Client: My target is a phasin domain-containing protein from Alphaproteobacteria: MADPIYQVPNEVRDFAEKSVEQARKAFEGFAGAAHKALHSSSDLPLVPSEAKDMGAKAFSYAEANVNAAFDLAQKLVHAKDPQEVFQLQSEFVKTQLNSIQEQTKELGAAFQRVTTKKT

The starting nanobody is: QVQLVESGGGLVQAGGSLRLSCAVSGRSFSAFSMGWFRQAPGKEREFVAGISKYDDSTYVADSAKGRFTISRDNAKNSVYLQMDSLKPEDTALYYCAATRYYSPDGRLKESRYSYWGQGTQVTVSS

The two are predicted to dock like this:
């Protein structure tokens, strides 16, 4: 019923979906290699447990932010009209602002643990 | 295009054991962290256990700690929930779920799980 005049042909939607999946696969390869490198660095004898925890959190948050962007991209490929596009983008912005606030708080606390002594 | 199929539910007496299985179809099983959730009648769905991709870090909810164990078998593209010392309170519909997100401690918010099975019923009688 609400049929947008600029409705995307199936072939273009299929190319967009495959493009998003190719980019995500490339990221997953990079993320796996980065996790392996981080794990190897964390096993060095002088790395305190607090620094290991901070590194794991930072990696986890970076991956989560990239995955959230890919999740949005995948949803946008299948959006049916401009109203759904706007809703998806608005929800993403709200969710990411809240997530970044929490991540900044948690990384700040983790950094304090690495650089200060506890009494 | 990921499909999750749970199995292994059923009726068991209190103190008994069950092993739930979740077969994951599709490519890149290693790209997922996995979790088990459960929902009892009239209650909200709750997290039971999780296992993270990359390092297989696990987390078990306090209500199941010491009794339930999550594991995965990459060769069979499957994740398992071993449930021991079952109680009537464990009666619920158990769901397998998958996410592309990583957590170093095995715990992720329910909203992060994008793929869900249909659930398998576990009923524990006294």
């Amino acid at each position: 019923m609400a049929d947008p005049i600029y409705q995307v042909p199936n072939e273009v939607r299929d190319f967009a979906e495959k493009s998003v999946e190719q980019a995500r696969k490339a990221f997953e390869g990079f993320a796996g290699a980065a996790h392996k490198a981080l794990h190897s660095s964390s096993d060095l004898p002088l790395v305190p447990s607090e620094a290991k925890d901070m590194g794991a959190k930072a990696f986890s948050y970076a991956e989560a932010n990239v995955n959230a962007a890919f999740d949005l991209a995948q949803k946008l490929v299948h959006a049916k009209d401009p109203q759904e596009v706007f809703q998806l983008q608005s929800e993403f912005v709200k969710t990411q602002l809240n997530s970044i606030q929490e991540q900044t708080k948690e990384l700040g606390a983790a950094f304090q643990r690495v650089t200060t002594k506890k009494t | 295009q990921v499909q999750l199929v749970e199995s292994g539910g059923g009726l068991v007496q209190a103190g008994g054991s069950l092993r739930l299985s979740c077969a994951v179809s599709g490519r890149s099983f290693s790209a997922f962290s996995m979790g088990w959730f459960r929902q009892a009648p009239g209650k909200e769905r709750e997290f039971v256990a999780g296992i993270s991709k990359y390092d297989d870090s696990t987390y078990v909810a306090d209500s199941a700690k010491g009794r339930f164990t999550i594991s995965r078998d990459n060769a069979k593209n499957s994740v398992y929930l071993q449930m021991d010392s079952l109680k009537p309170e464990d009666t619920a519909l158990y769901y397998c779920a998958a996410t592309r997100y990583y957590s170093p401690d095995g715990r992720l918010k329910e909203s992060r799980y994008s793929y869900w099975g249909q659930g398998t019923q576990v009923t524990v009688s006294s």

Where do they meet?

Consultant: On the target's helices. Numbering each chain sequentially, binder Lys53 and Tyr54 in CDR2 meet target Glu63, while CDR3 reaches target residues including Glu28, His35, Phe59, Ala64 and Asn67. All structures and outcomes here are computed predictions, untested by experiment.

Client: Take the start as the incumbent, the best design so far. Binder Tyr54 rests against target Gly32, His35, Phe59 and Glu63, and hydrogen-bonds to that glutamate. What does p.Tyr54Asp do?

Consultant: It is predicted to weaken binding greatly. The variant has no reliable placement, so its contacts are unknown. Aspartate probably gives up the ring's broad packing while bringing a negative charge near Glu63.

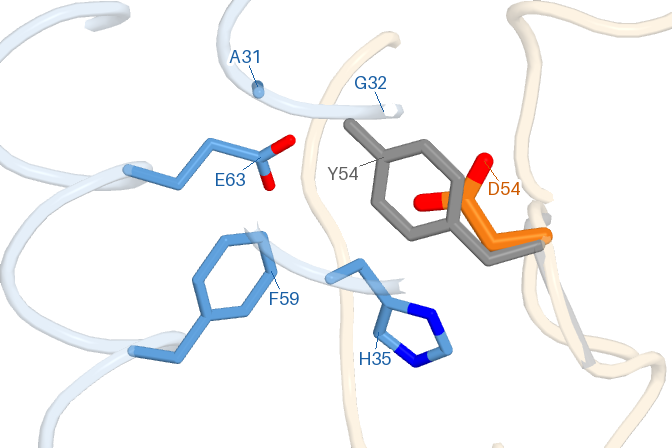
The p.Tyr54Asp variant laid onto the incumbent's pose, with the old side chain gray, the new one orange, and target Ala31, Gly32, His35, Phe59 and Glu63 blue. In every panel, a dashed line is a polar contact in that particular model; the text goes by what most predictions agree on, which may be fewer bonds.

Client: In CDR3, Tyr101 lies against target Ala64 and Asn67, hydrogen-bonding to Asp71 and the Ala68 backbone. How about p.Tyr101Glu?

Consultant: Predicted affinity falls. Glutamate only grazes Ala64, and two backbone hydrogen bonds disappear: binder Arg100 to target Asn67, and binder Tyr102 to target Glu63. New packing, of Arg100 on Asn67 and binder Ala31 on target Glu28, apparently cannot compensate. An acid may sit poorly near target Glu63 and Asp71.

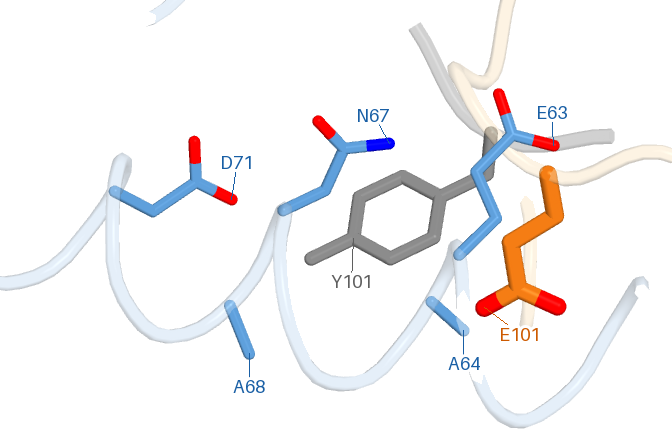
The p.Tyr101Glu replacement beside target Glu63, Ala64, Asn67, Ala68 and Asp71.

Client: And p.Tyr101Phe, removing just that tyrosine's hydrogen-bonding hydroxyl?

Consultant: This variant is less likely to bind, by the model. The ring still meets target Ala64, but the tyrosine's other contacts go, as do the same two neighboring backbone bonds. That suggests a suitable polar group here helps seat the loop.

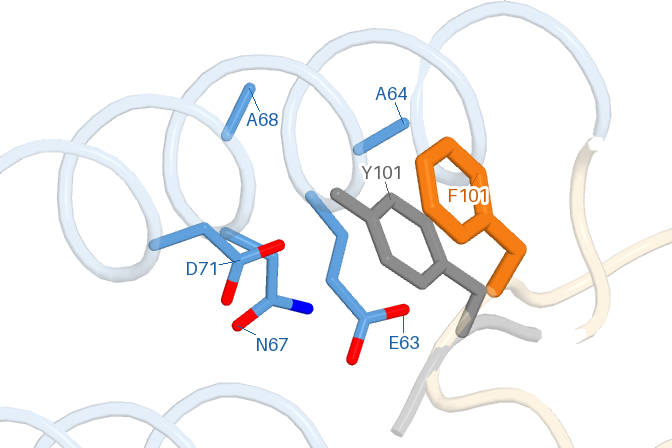
The p.Tyr101Phe replacement with target Ala64, Asn67, Ala68 and Asp71.

Client: Binder Arg100 forms a salt bridge with target Glu28 and a backbone bond with Asn67, but presses against the similarly charged Arg24. What happens with p.Arg100Asp?

Consultant: Predicted affinity falls sharply, and no dependable pose emerges. Aspartate might attract Arg24, but it is much shorter and would repel Glu28. I infer that the salt bridge and arginine's reach outweigh its awkward neighbor.

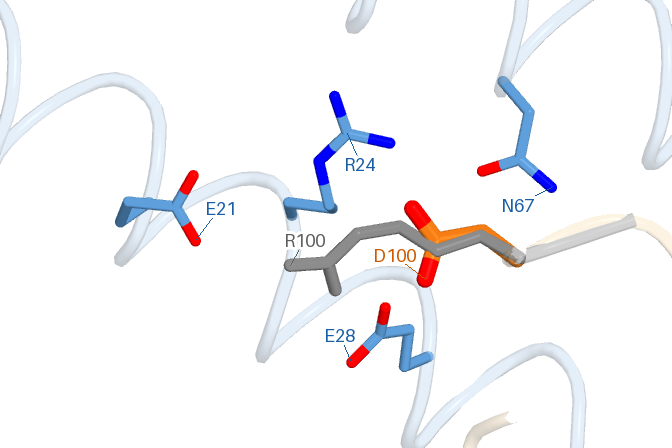
The p.Arg100Asp variant laid onto the incumbent's pose, near target Glu21, Arg24, Glu28 and Asn67.

Client: Binder Tyr102 nestles against target His35, Phe59 and Ser60, hydrogen-bonding to His35 and, through its backbone, Glu63. What of p.Tyr102Leu?

Consultant: It is predicted to diminish binding severely, with no trustworthy pose. Leucine is hydrophobic, but its branched shape may fit badly where a flat ring lies, and its side chain cannot hydrogen-bond.

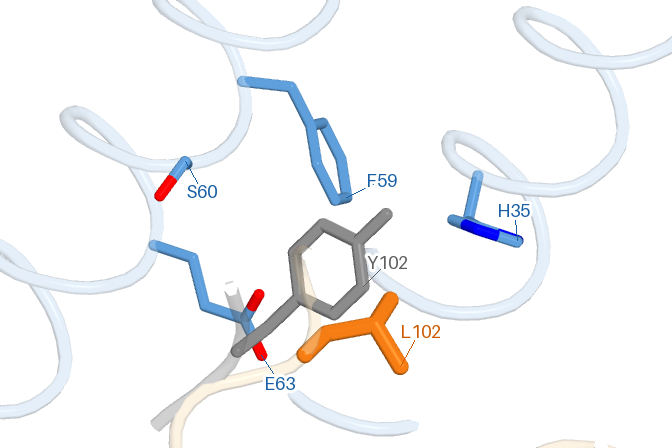
The p.Tyr102Leu replacement among target His35, Phe59, Ser60 and Glu63.

Client: What if p.Tyr102Arg replaces that ring beside target His35 and Phe59?

Consultant: The variant is far less likely to bind, by the model, and its position is uncertain. Arginine could in principle pair with target Glu63, but a flexible, charged chain probably suits this packing surface poorly.

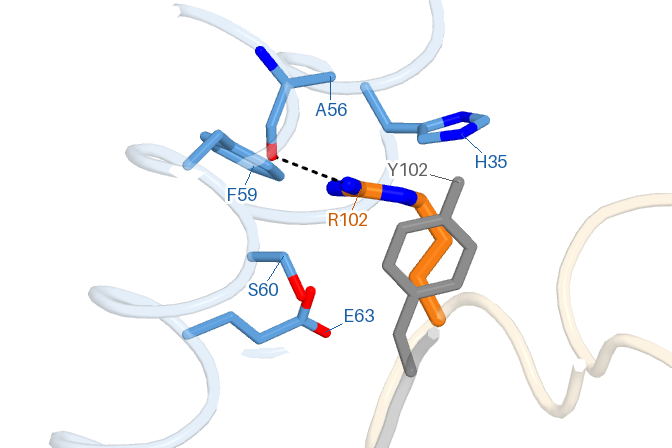
The p.Tyr102Arg replacement with target His35, Ala56, Phe59, Ser60 and Glu63.

Client: Back in CDR2, Tyr54 covers target Gly32, His35 and Phe59 and bonds to Glu63. How does p.Tyr54Leu fare?

Consultant: It is predicted to weaken binding greatly, leaving no convincing pose. Since both leucine and aspartate fall short, the position likely needs tyrosine's ring, its hydroxyl or both. Glycine leaves a shallow hollow on a helix that a ring can cover well.

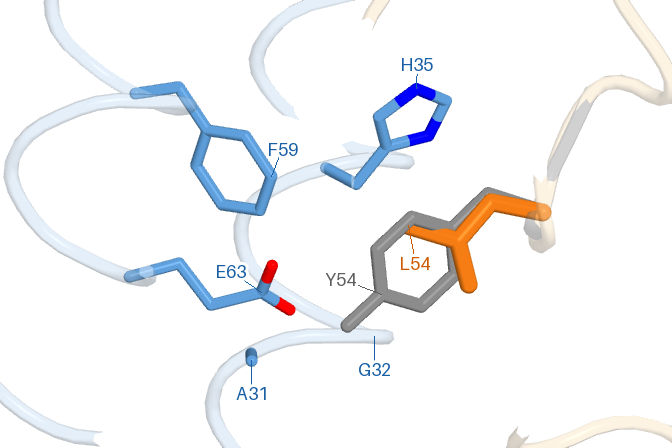
The p.Tyr54Leu variant laid onto the incumbent's pose, against target Gly32, His35, Phe59 and Glu63.

Client: And p.Tyr102Ser, trading the ring on target His35, Phe59 and Ser60 for a small polar side chain?

Consultant: Predicted affinity falls, though less than with leucine or arginine. Again the placement is unreliable. Serine presumably loses the ring's packing but may be easier to accommodate than an ill-fitting larger residue.

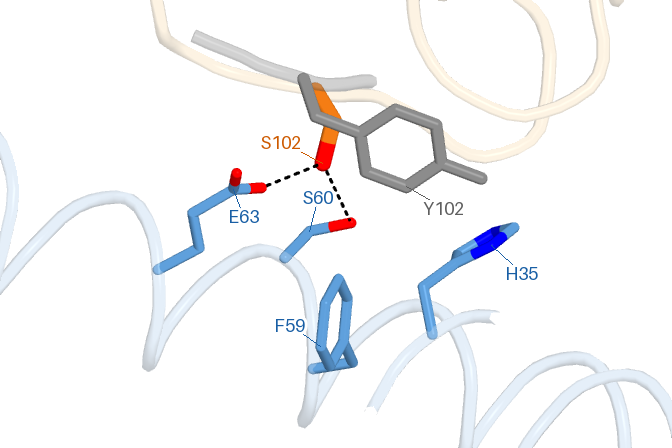
The p.Tyr102Ser replacement near target His35, Phe59, Ser60 and Glu63.

Client: Binder Arg112, further along CDR3, only brushes target Ala64 and Ser99. What does p.Arg112His do?

Consultant: It is predicted to diminish binding. Histidine makes no lasting target contact, binder Tyr101 loses its bond to target Asp71, and binder Tyr102 its backbone bond to target Glu63. The effect may be indirect, through loop shape.

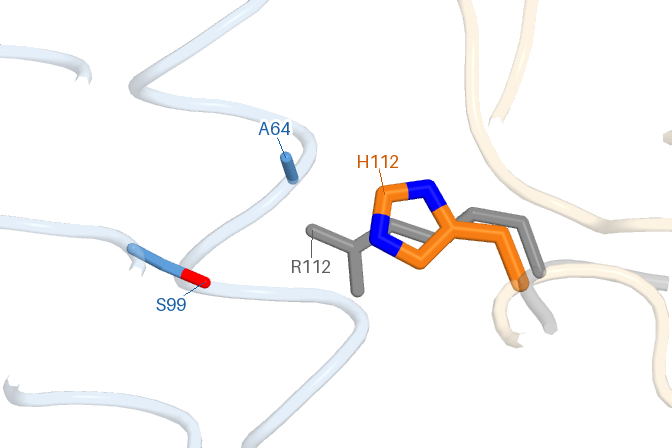
The p.Arg112His replacement with target Ala64 and Ser99.

Client: What about p.Tyr101Asn, where the tyrosine touches target Ala64 and Asn67 and bonds to Ala68 and Asp71?

Consultant: It is predicted to strengthen binding, and this variant becomes the incumbent. Asparagine stays against Ala64 and hydrogen-bonds to Asn67. The bonds to Ala68 and Asp71 go, as does binder Tyr102's backbone bond, but binder Arg100 keeps its own to Asn67. A compact, neutral amide seems well matched to the target's amide, since each can donate and accept hydrogen bonds.

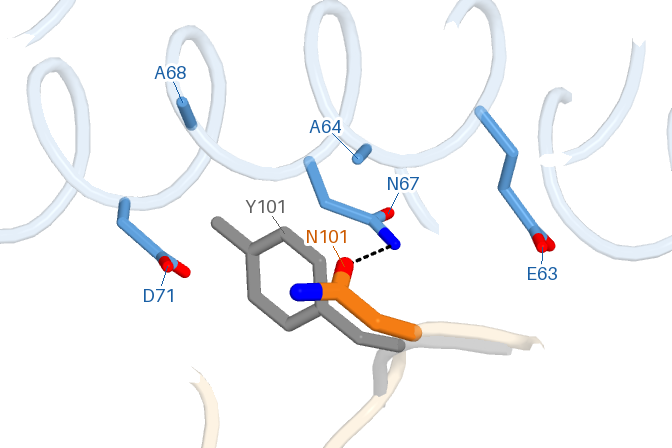
The p.Tyr101Asn replacement beside target Ala64, Asn67, Ala68 and Asp71.

Client: In this incumbent, binder Arg112 just skims target Ser99. What comes of adding p.Arg112Gln?

Consultant: Predicted affinity rises, so the incumbent now carries both replacements. Glutamine has no persistent contact with the target, and the contacts do not explain the gain.

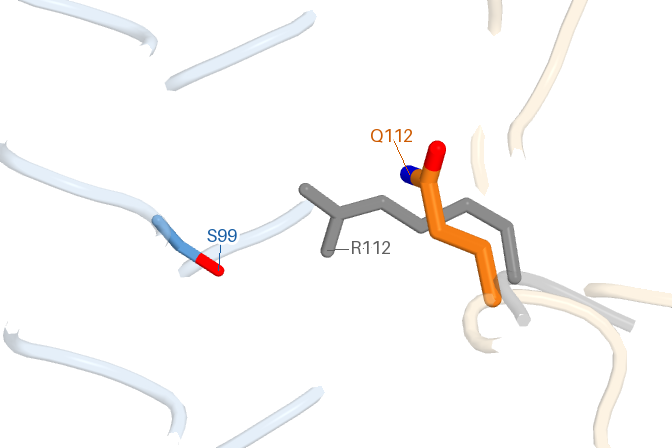
The p.Arg112Gln replacement with target Ser99.

Client: The binder's Ala31, in CDR1, lightly touches target Glu28. How does p.Ala31Arg compare?

Consultant: Predicted binding is essentially unchanged, so the incumbent keeps alanine. Arginine lies against Glu28 and forms a salt bridge. Perhaps that adds little because binder Arg100 already pairs with the same glutamate.

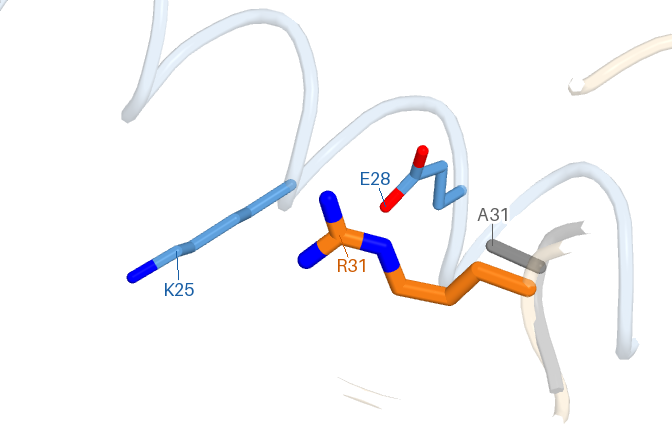
The binder's p.Ala31Arg replacement near target Lys25 and Glu28.

Client: Binder Tyr102 now simply rests on target His35, Phe59 and Ser60. What about p.Tyr102Phe?

Consultant: That variant is less likely to bind than the incumbent, by the model. Phenylalanine meets the same three residues, so the contacts leave the drop unexplained. The hydroxyl seems to contribute even without a clear hydrogen bond.

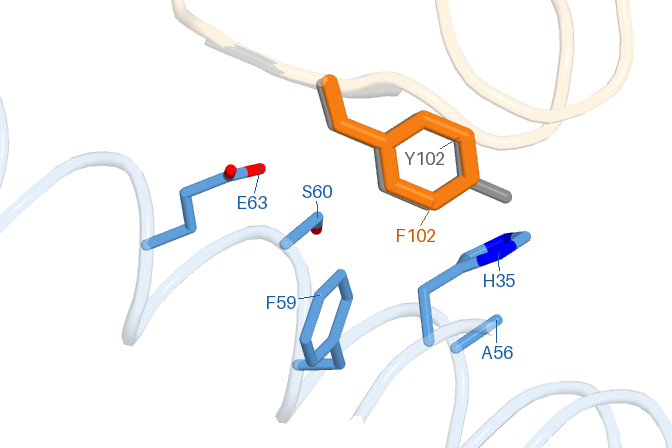
The p.Tyr102Phe replacement among target His35, Ala56, Phe59, Ser60 and Glu63.

Client: Binder Asn101 touches target Ala64 and bonds to Asn67. With binder Gln112 in place, what does p.Asn101Tyr do?

Consultant: Predicted affinity falls steeply. Tyrosine lies against Ala64 and Asn67, but makes neither asparagine's hydrogen bond nor those it has in the starting design. Binder Tyr54 gains contact with target Ala31, which apparently cannot offset the missing polar bond.

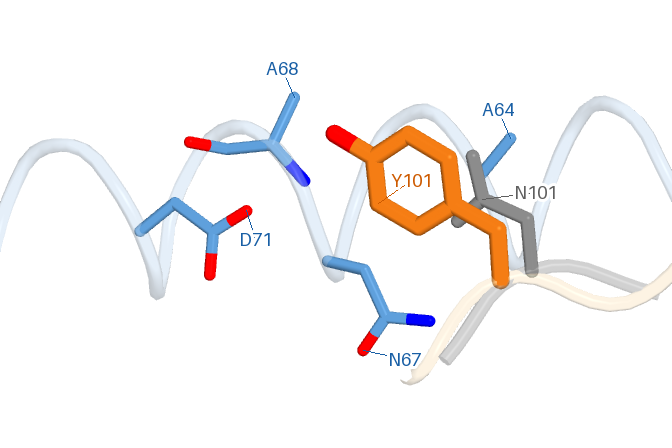
The p.Asn101Tyr replacement with target Ala64, Asn67, Ala68 and Asp71.

Client: And p.Asn101Leu, exchanging the amide bonded to target Asn67 for a similarly sized hydrocarbon?

Consultant: It is predicted to diminish binding greatly. Leucine still contacts target Ala64, but the side-chain bond to Asn67 is gone, and binder Arg100 trades its backbone bond to Asn67 for simple packing. Size alone probably does not account for asparagine's advantage.

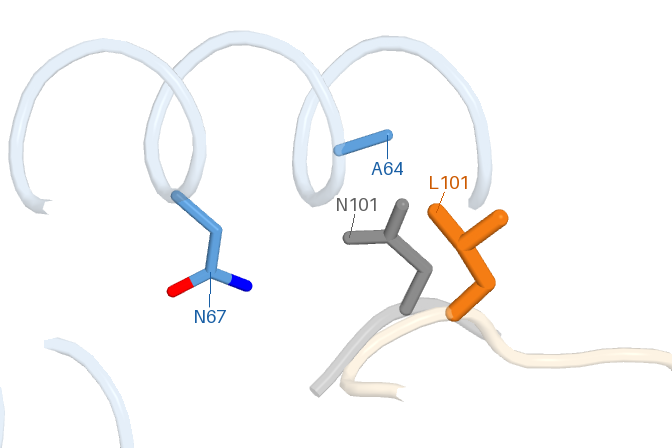
The p.Asn101Leu replacement beside target Ala64 and Asn67.

Client: Which design comes out best?

Consultant: The p.Tyr101Asn/p.Arg112Gln variant, which has a confidently modelled interface and is predicted to bind far more strongly than the start: QVQLVESGGGLVQAGGSLRLSCAVSGRSFSAFSMGWFRQAPGKEREFVAGISKYDDSTYVADSAKGRFTISRDNAKNSVYLQMDSLKPEDTALYYCAATRNYSPDGRLKESQYSYWGQGTQVTVSS

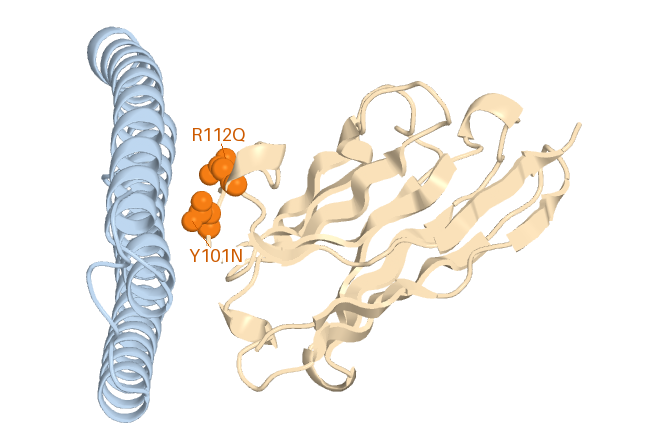
The final complex, with the target pale blue, the binder pale orange, and the p.Tyr101Asn/p.Arg112Gln side chains as orange spheres.

Client: So what does this target want from a binder?

Consultant: The predictions favor tyrosines at binder positions 54 and 102, packed around target His35 and Phe59, and arginine at 100, paired with target Glu28. At 101 they favor asparagine, a small neutral partner for target Asn67. They prefer glutamine at 112, for unclear reasons. Binder Lys53 and Lys109 form salt bridges with target Glu63 and Glu102 respectively, and binder Pro104 sits on target Ala56, though no variant tests these.

The predictions argue against acids at 54, 100 or 101, aromatic or hydrophobic residues in place of Asn101, histidine at 112, and giving up either tyrosine, even for phenylalanine at 102. An extra salt bridge from binder position 31 brings no predicted gain.